# Minibinder variants against the anthranilate 1,2-dioxygenase small subunit

The target was the small subunit of anthranilate 1,2-dioxygenase from Burkholderiales.

Target sequence: MKDRIAPLVTSVTRNSEFVALAHEVRNLFDEVADLLDQDEVERFPSYFIDDCMYQVVSRENYAEGLPQAAIYCDGVNMVRDRVIALRETQVYVPRIWRHFISGIRITAISEGDIHVRSNFFVTEAMSDADPTVFLVGQYIDVLVRAGDGLKFKQRLAVYDNHHVRRSLIVPV

Starting minibinder: VARPLAALRNPRGVRARVYVDPRRGRLYVIDFDDGRLVASLAFDELTPEAIERAVEVAREYLRRQ

Co-folded model of the target and the binder:
Amino acid sequence: MKDRIAPLVTSVTRNSEFVALAHEVRNLFDEVADLLDQDEVERFPSYFIDDCMYQVVSRENYAEGLPQAAIYCDGVNMVRDRVIALRETQVYVPRIWRHFISGIRITAISEGDIHVRSNFFVTEAMSDADPTVFLVGQYIDVLVRAGDGLKFKQRLAVYDNHHVRRSLIVPV
Amino acid sequence: VARPLAALRNPRGVRARVYVDPRRGRLYVIDFDDGRLVASLAFDELTPEAIERAVEVAREYLRRQ
Repeated sequence: MKDRIAPLVTSVTRNSEFVALAHEVRNLFDEVADLLDQDEVERFPSYFIDDCMYQVVSRENYAEGLPQAAIYCDGVNMVRDRVIALRETQVYVPRIWRHFISGIRITAISEGDIHVRSNFFVTEAMSDADPTVFLVGQYIDVLVRAGDGLKFKQRLAVYDNHHVRRSLIVPV
Repeated sequence: VARPLAALRNPRGVRARVYVDPRRGRLYVIDFDDGRLVASLAFDELTPEAIERAVEVAREYLRRQ
């Protein structure tokens, strides 16, 4: 008498699609973090769709639904203006940024909108100084498929810092 | 998508910009140097008077800077 081995149960189609999407999200986030770390901020607006929202906002203001933000961009034109303003600043102190992004979770997919949360942590090293924490918080994102990749419909950088040293002029 | 309407500067070099988003019925006053939202003003119809109100908010902000 021959025993039958129970069939291998797999859920590969849905799990494989989520793994692939998670990889694309990680690649997008790493690419944007790298351009910011490399001071290639002129590329930053190209990662957004035209009708987007980009904000850098305190945890308190975000939790209370307040419109007050350290950086507020309604649409890609205002994102482009942040780059222009940054390059027109007369005083520029060299510094090294390093983004660390972790805990990336796709929390919902609805009508083509891909909702993502993640943790971010940015260190800053000024001339002749060791790195210190510049900003720490969460990204609250909505991504959409655009061409052969993903773009931001929304990026909210919700920071935990009570006091932000130096201005938040540069996108994070 | 908001579009720029006005650019203002005070004697100390501090800059503000006024933007409009007609779809949301909002005018925004932004400190252009740091990107901070100074004010958000609602309107029903985009009129010269609505724009002038936002510009005056930007001027008052710049006077205090």

All structures and changes in binding were computed rather than measured, and reflect how a structure prediction model judged each variant's interface.

## The binder's strands and neighboring loops

The first mutant changed Y to R at position 28 of the binder, and it ranked far lower than the starting design. On the third strand, Y28 had rested against target Y72 and D74 and hydrogen-bonded to D74. With arginine, the binder could not be placed with confidence. A positive charge might seem a good match for an aspartate, but the flat ring and its hydroxyl apparently suited this surface better.

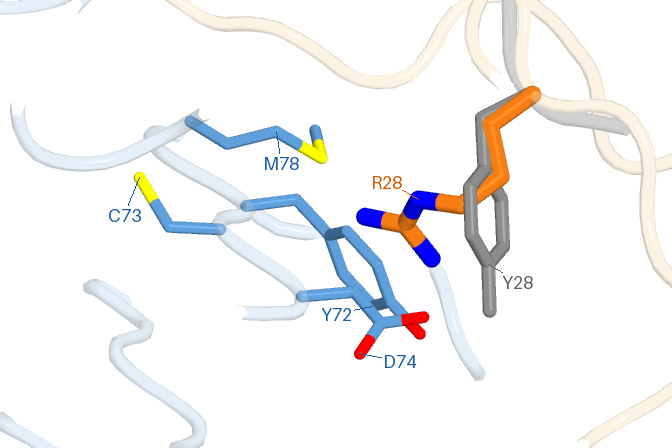
Y to R at position 28, overlaid on the earlier pose, with the old side chain in gray, the new one in orange and target Y72, C73, D74 and M78 in blue. Here and below, any dashes link polar atoms that lie close in one sampled model; the description keeps to bonds found in a majority of the models.

Changing F to V at position 32 was predicted to destabilize the complex greatly. This loop residue had lain against D81 and A85 on a target helix, while its backbone hydrogen-bonded to target R82. The mutant had no reliable bound position. Valine is also hydrophobic, but was probably too short to cover the helix as the ring had.

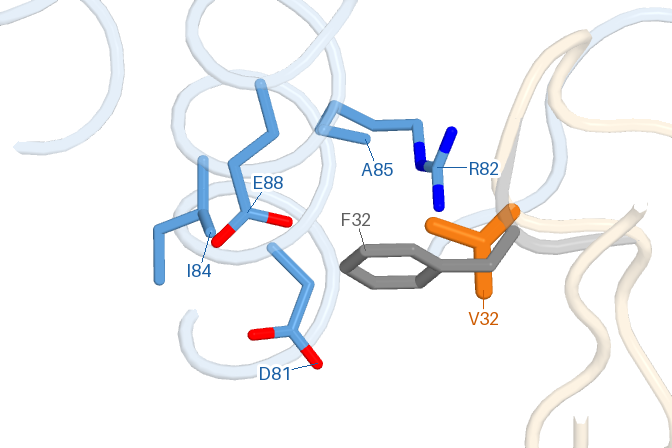
F to V at position 32, overlaid on the earlier pose, with target D81, R82, I84, A85 and E88.

The mutant with R to E at position 17 was expected to be a much weaker binder. R17, on the binder's second strand, had formed a salt bridge with target D81, and the docking became uncertain after the edit. Reversing the charge likely turned that attraction into repulsion.

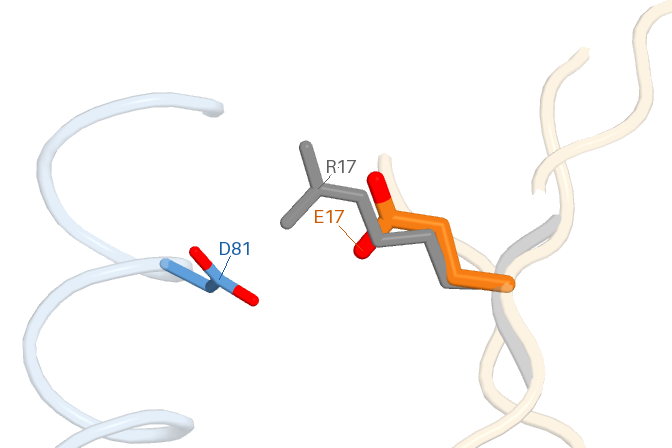
R to E at position 17, overlaid on the earlier pose, with target D81.

An edit of R to K at position 23 ranked lower than the starting design. The arginine had reached from a binder loop to form a salt bridge with target D51, whereas the lysine mutant gave no dependable arrangement. Lysine keeps the charge, so its shorter reach or different hydrogen-bonding geometry may have mattered in this design.

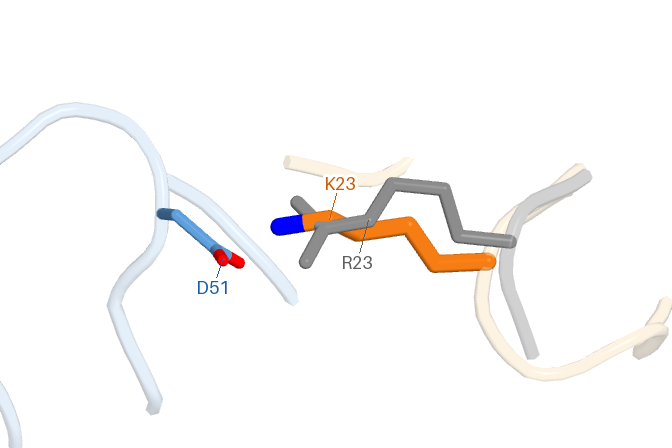
R to K at position 23, overlaid on the earlier pose, with target D51.

With R to Q at position 15, the design ranked worse. Binder R15, on the second strand, had made a salt bridge with target E88, and without it the model was unsure where the binder sat. Glutamine can form hydrogen bonds but is neutral, which suggested that the charge was useful here.

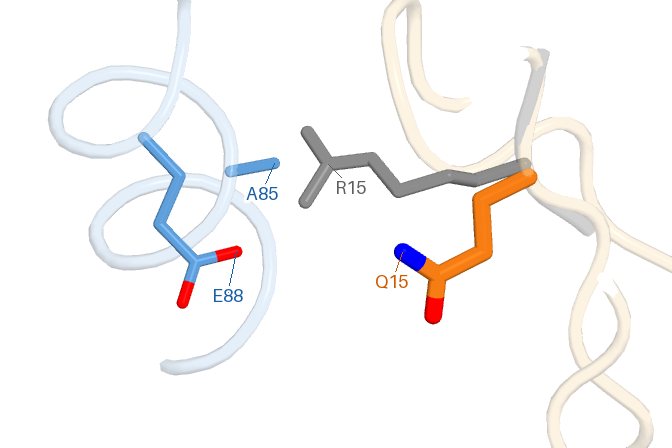
R to Q at position 15, overlaid on the earlier pose, with target A85 and E88.

## The binder's helix

The edit of R to A at position 64 was predicted to be highly damaging. This helix residue had made no consistent contact with the target, yet the mutant lacked a convincing bound structure. The contacts did not explain the result. An effect on the binder's own fold was possible, as was a starting interface that was easily upset.

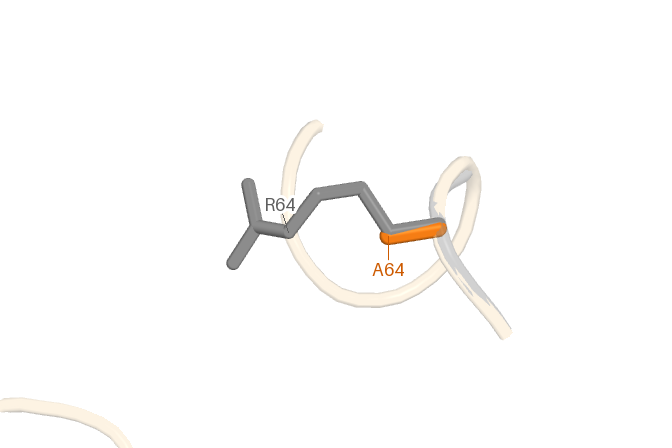
R to A at position 64, overlaid on the earlier pose, with no target residue near enough to draw.

## The backbone pairing with target Y72

Changing G to L at position 35 ranked far worse than the starting design, which was still the best design so far. In a binder loop, G35 had formed a main-chain hydrogen bond with the backbone of target Y72. No trustworthy placement emerged with leucine. Glycine allows close approach and unusual backbone angles, and a bulky side chain may have interfered with either.

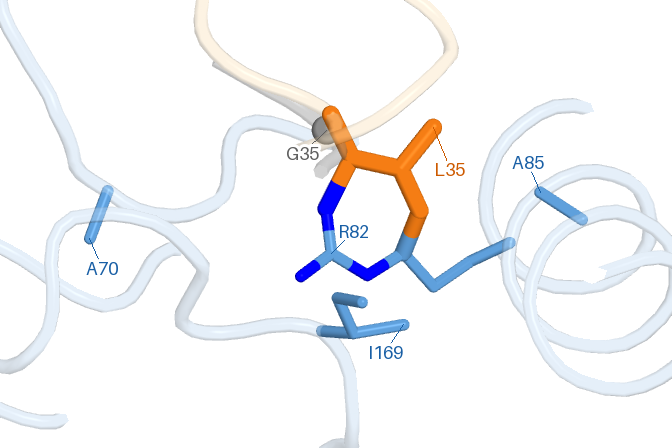
G to L at position 35, with target A70, R82, A85 and I169.

The next mutant, G to D at position 35, was expected to be a far weaker binder. Again, the pairing with target Y72 gave way to an uncertain complex. Since a hydrophobic and an acidic replacement fared alike, the likely problem was the loss of glycine itself.

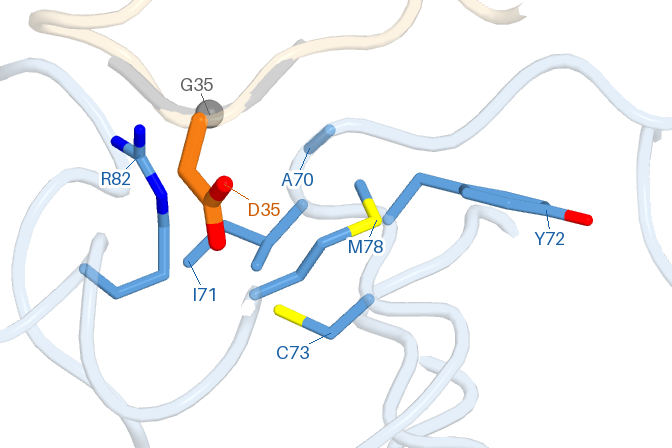
G to D at position 35, overlaid on the earlier pose, with target A70, I71, Y72, C73, M78 and R82.

## The acidic patch at target D50, D51 and D74

An edit of V to S at position 1 was predicted to stabilize the complex greatly. Valine had sat against target D50, D51 and G75. Serine instead hydrogen-bonded to the backbone of D50, and its own backbone bonded to D51, while binder A2 lost its backbone hydrogen bond to target N77. A small polar residue probably suited this acidic loop better than a hydrophobic one. This mutant became the best design so far.

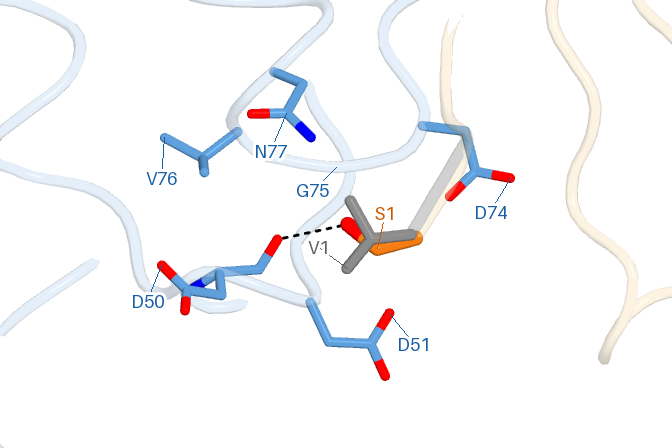
V to S at position 1, with target D50, D51, D74, G75, V76 and N77.

Made on the design carrying S1, R to G at position 24 ranked much lower. The loop arginine had formed a salt bridge with target D74, and glycine made no lasting contact. Binder D21 also lost its contact with target D74, and binder L37 its backbone pairing with target A69. R24 thus seemed to help seat the binder well beyond its own site.

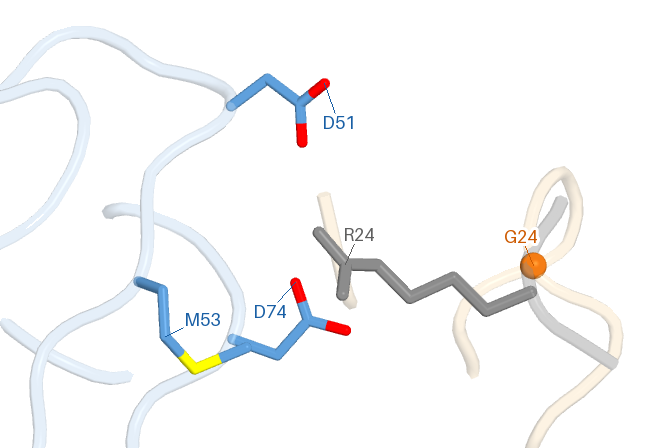
R to G at position 24, with target D51, M53 and D74.

## The loops flanking the binder's third strand

The mutant carrying R to M at position 36 ranked far worse than the best design so far. Binder R36 had paired with target A70 backbone to backbone, and the methionine version could not be docked reliably. Methionine offers the same backbone groups, so that contact alone did not account for the loss.

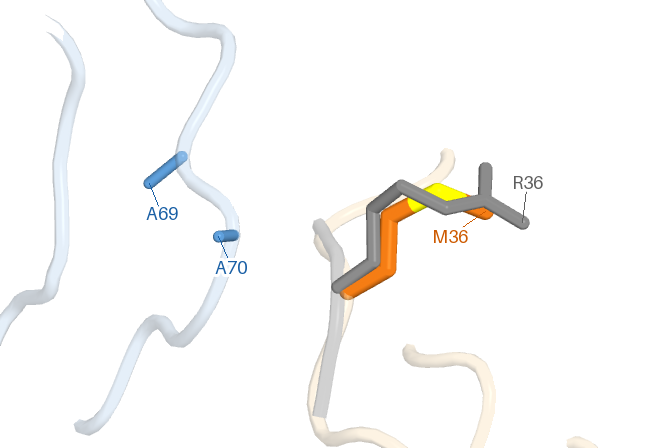
R to M at position 36, overlaid on the earlier pose, with target A69 and A70.

Changing P to E at position 22 was predicted to be advantageous. Neither residue touched the target consistently, so the contacts offered no explanation. Removing proline may have let the loop carrying binder R23 and R24 settle more favorably. E22 was carried forward along with S1.

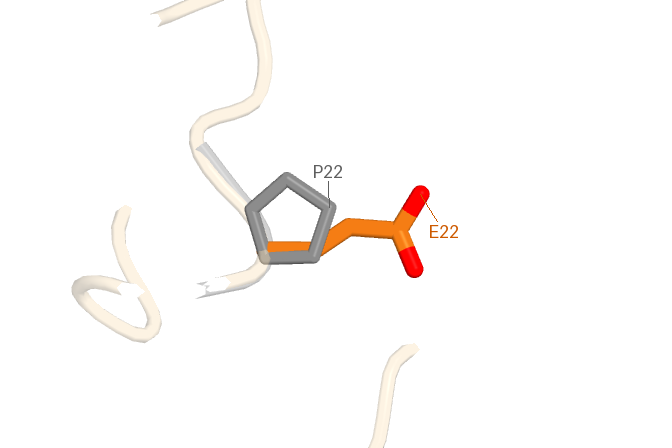
P to E at position 22, with no target residue near enough to draw.

With D to T at position 34, the design was expected to be a stronger binder. The aspartate had only grazed target A70, I71, R82 and I169, whereas threonine settled against I169. Its methyl group and lack of charge plausibly made it a better neighbor for that hydrophobic side chain. T34 joined S1 and E22 in the best design so far.

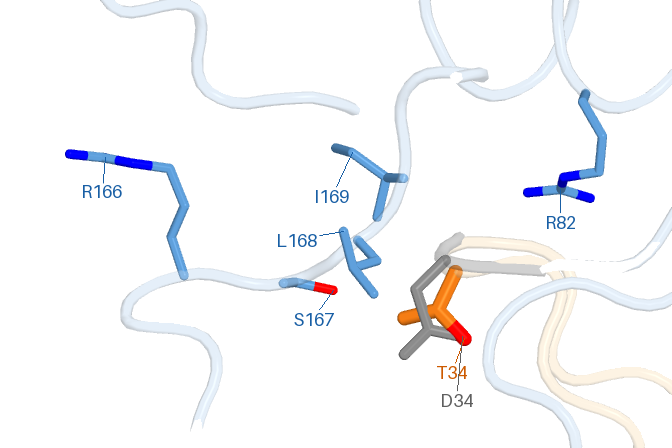
D to T at position 34, with target R82, R166, S167, L168 and I169.

## The surface from target M78 to D50 and D51

An edit of A to I at position 2 was predicted to be severely damaging. Binder A2 had nestled against target D74, with a hydrogen bond joining their backbones. Isoleucine left the binding mode unresolved, perhaps because the larger side chain could not fit where the chains ran so close.

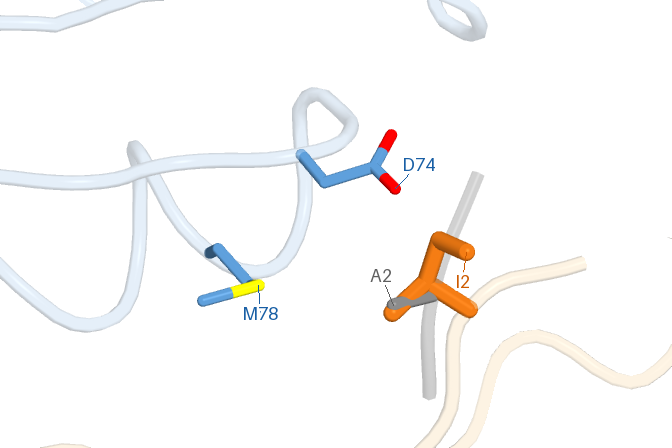
A to I at position 2, with target D74 and M78.

The mutant with I to F at position 30 ranked much lower. From the third strand, binder I30 had made a hydrophobic contact with target M78, but the model found no assured fit with phenylalanine. The edit preserved hydrophobicity, so the size or shape of the ring was the likelier fault.

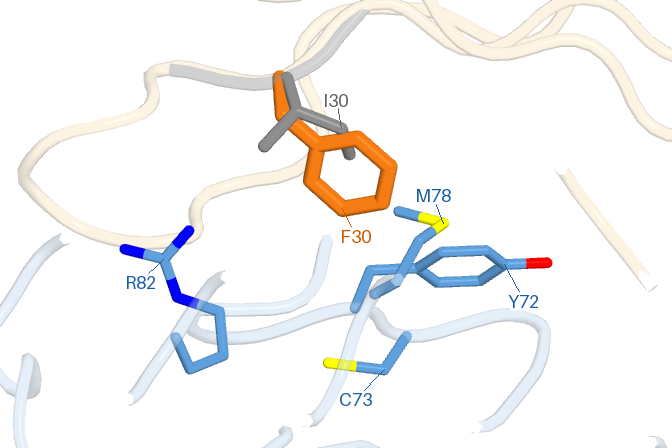
I to F at position 30, overlaid on the earlier pose, with target Y72, C73, M78 and R82.

Changing S to W at position 1 was expected to give a weaker binder. Tryptophan gave up serine's hydrogen bonds and leaned on target D50, D51 and G75, while the backbone of binder A2 regained its bond to target N77. Valine had shown the same pattern, supporting the inference that polar bonding to this loop was worth more than covering it.

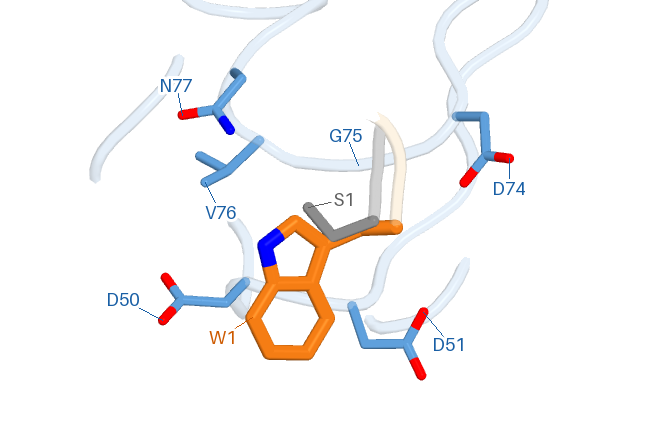
S to W at position 1, with target D50, D51, D74, G75, V76 and N77.

The edit of A to L at position 2 was predicted to destabilize the complex greatly. Alanine's close fit and backbone bond with target D74 were replaced by a poorly defined interface. Leucine branches farther from the backbone than isoleucine, so their shared outcome pointed to bulk as the probable cause.

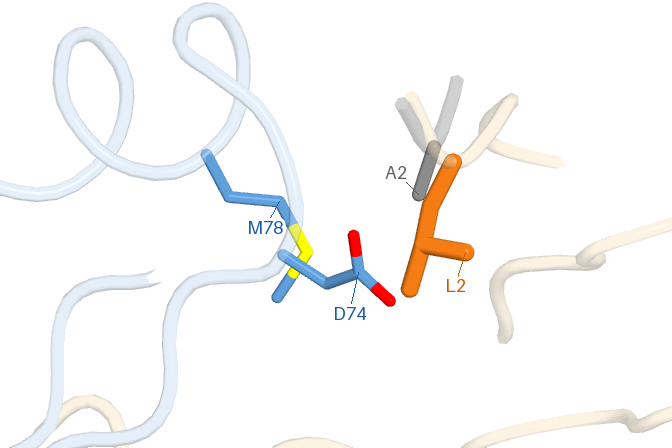
A to L at position 2, with target D74 and M78.

When R to K at position 23 was made on the design carrying S1, E22 and T34, it ranked about the same. The salt bridge to target D51 disappeared, and lysine found no regular partner. The same edit had ranked lower in the starting design, so the improved interface may have depended less on this bridge. Arginine was retained.

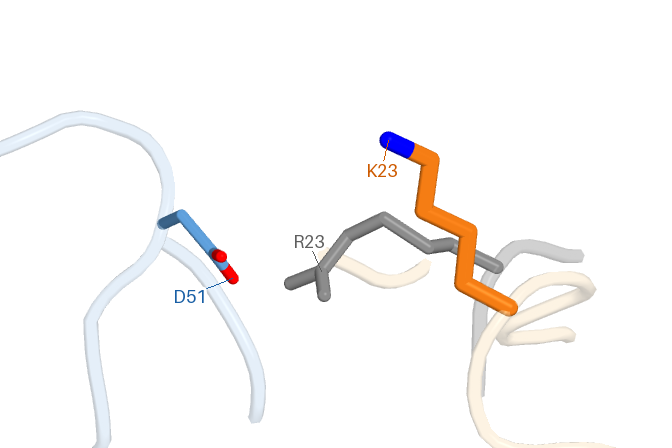
R to K at position 23, with target D51.

## The whole interface

The best design overall combined V to S at position 1, P to E at position 22 and D to T at position 34. It ranked far higher than the starting design, and its interface was predicted with confidence.

Final minibinder: SARPLAALRNPRGVRARVYVDERRGRLYVIDFDTGRLVASLAFDELTPEAIERAVEVAREYLRRQ

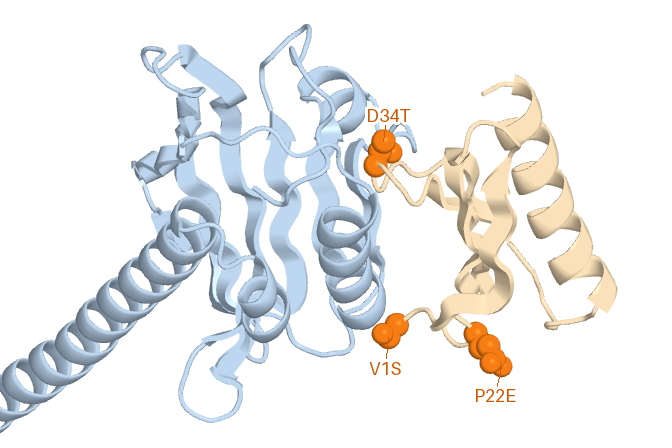
The final complex, with the target in pale blue, the binder in pale orange and the side chains that differ from the start as orange spheres.

The predictions favored a binder that met the target's acidic residues with arginines: R15 at target E88, R17 at target D81 and R24 at target D74. The bridge from binder R23 to target D51 appeared dispensable in the improved design. Among the packing residues, they favored tyrosine at position 28 against target Y72 and D74, isoleucine at 30 against target M78, and phenylalanine at 32 against target D81 and A85.

Where the backbones met, the predictions preferred small residues, with alanine at binder position 2 and glycine at 35. They also favored a small hydrogen-bonding serine at position 1 and threonine at 34 beside target I169. Binder E22, R36 and R64 were preferred to the alternatives tried, for reasons the contacts left open. The changes to avoid, by these predictions, were added bulk at positions 1, 2, 30 and 35, loss of the rings at 28 and 32, and removal or reversal of the positive charges at 15, 17 and 24.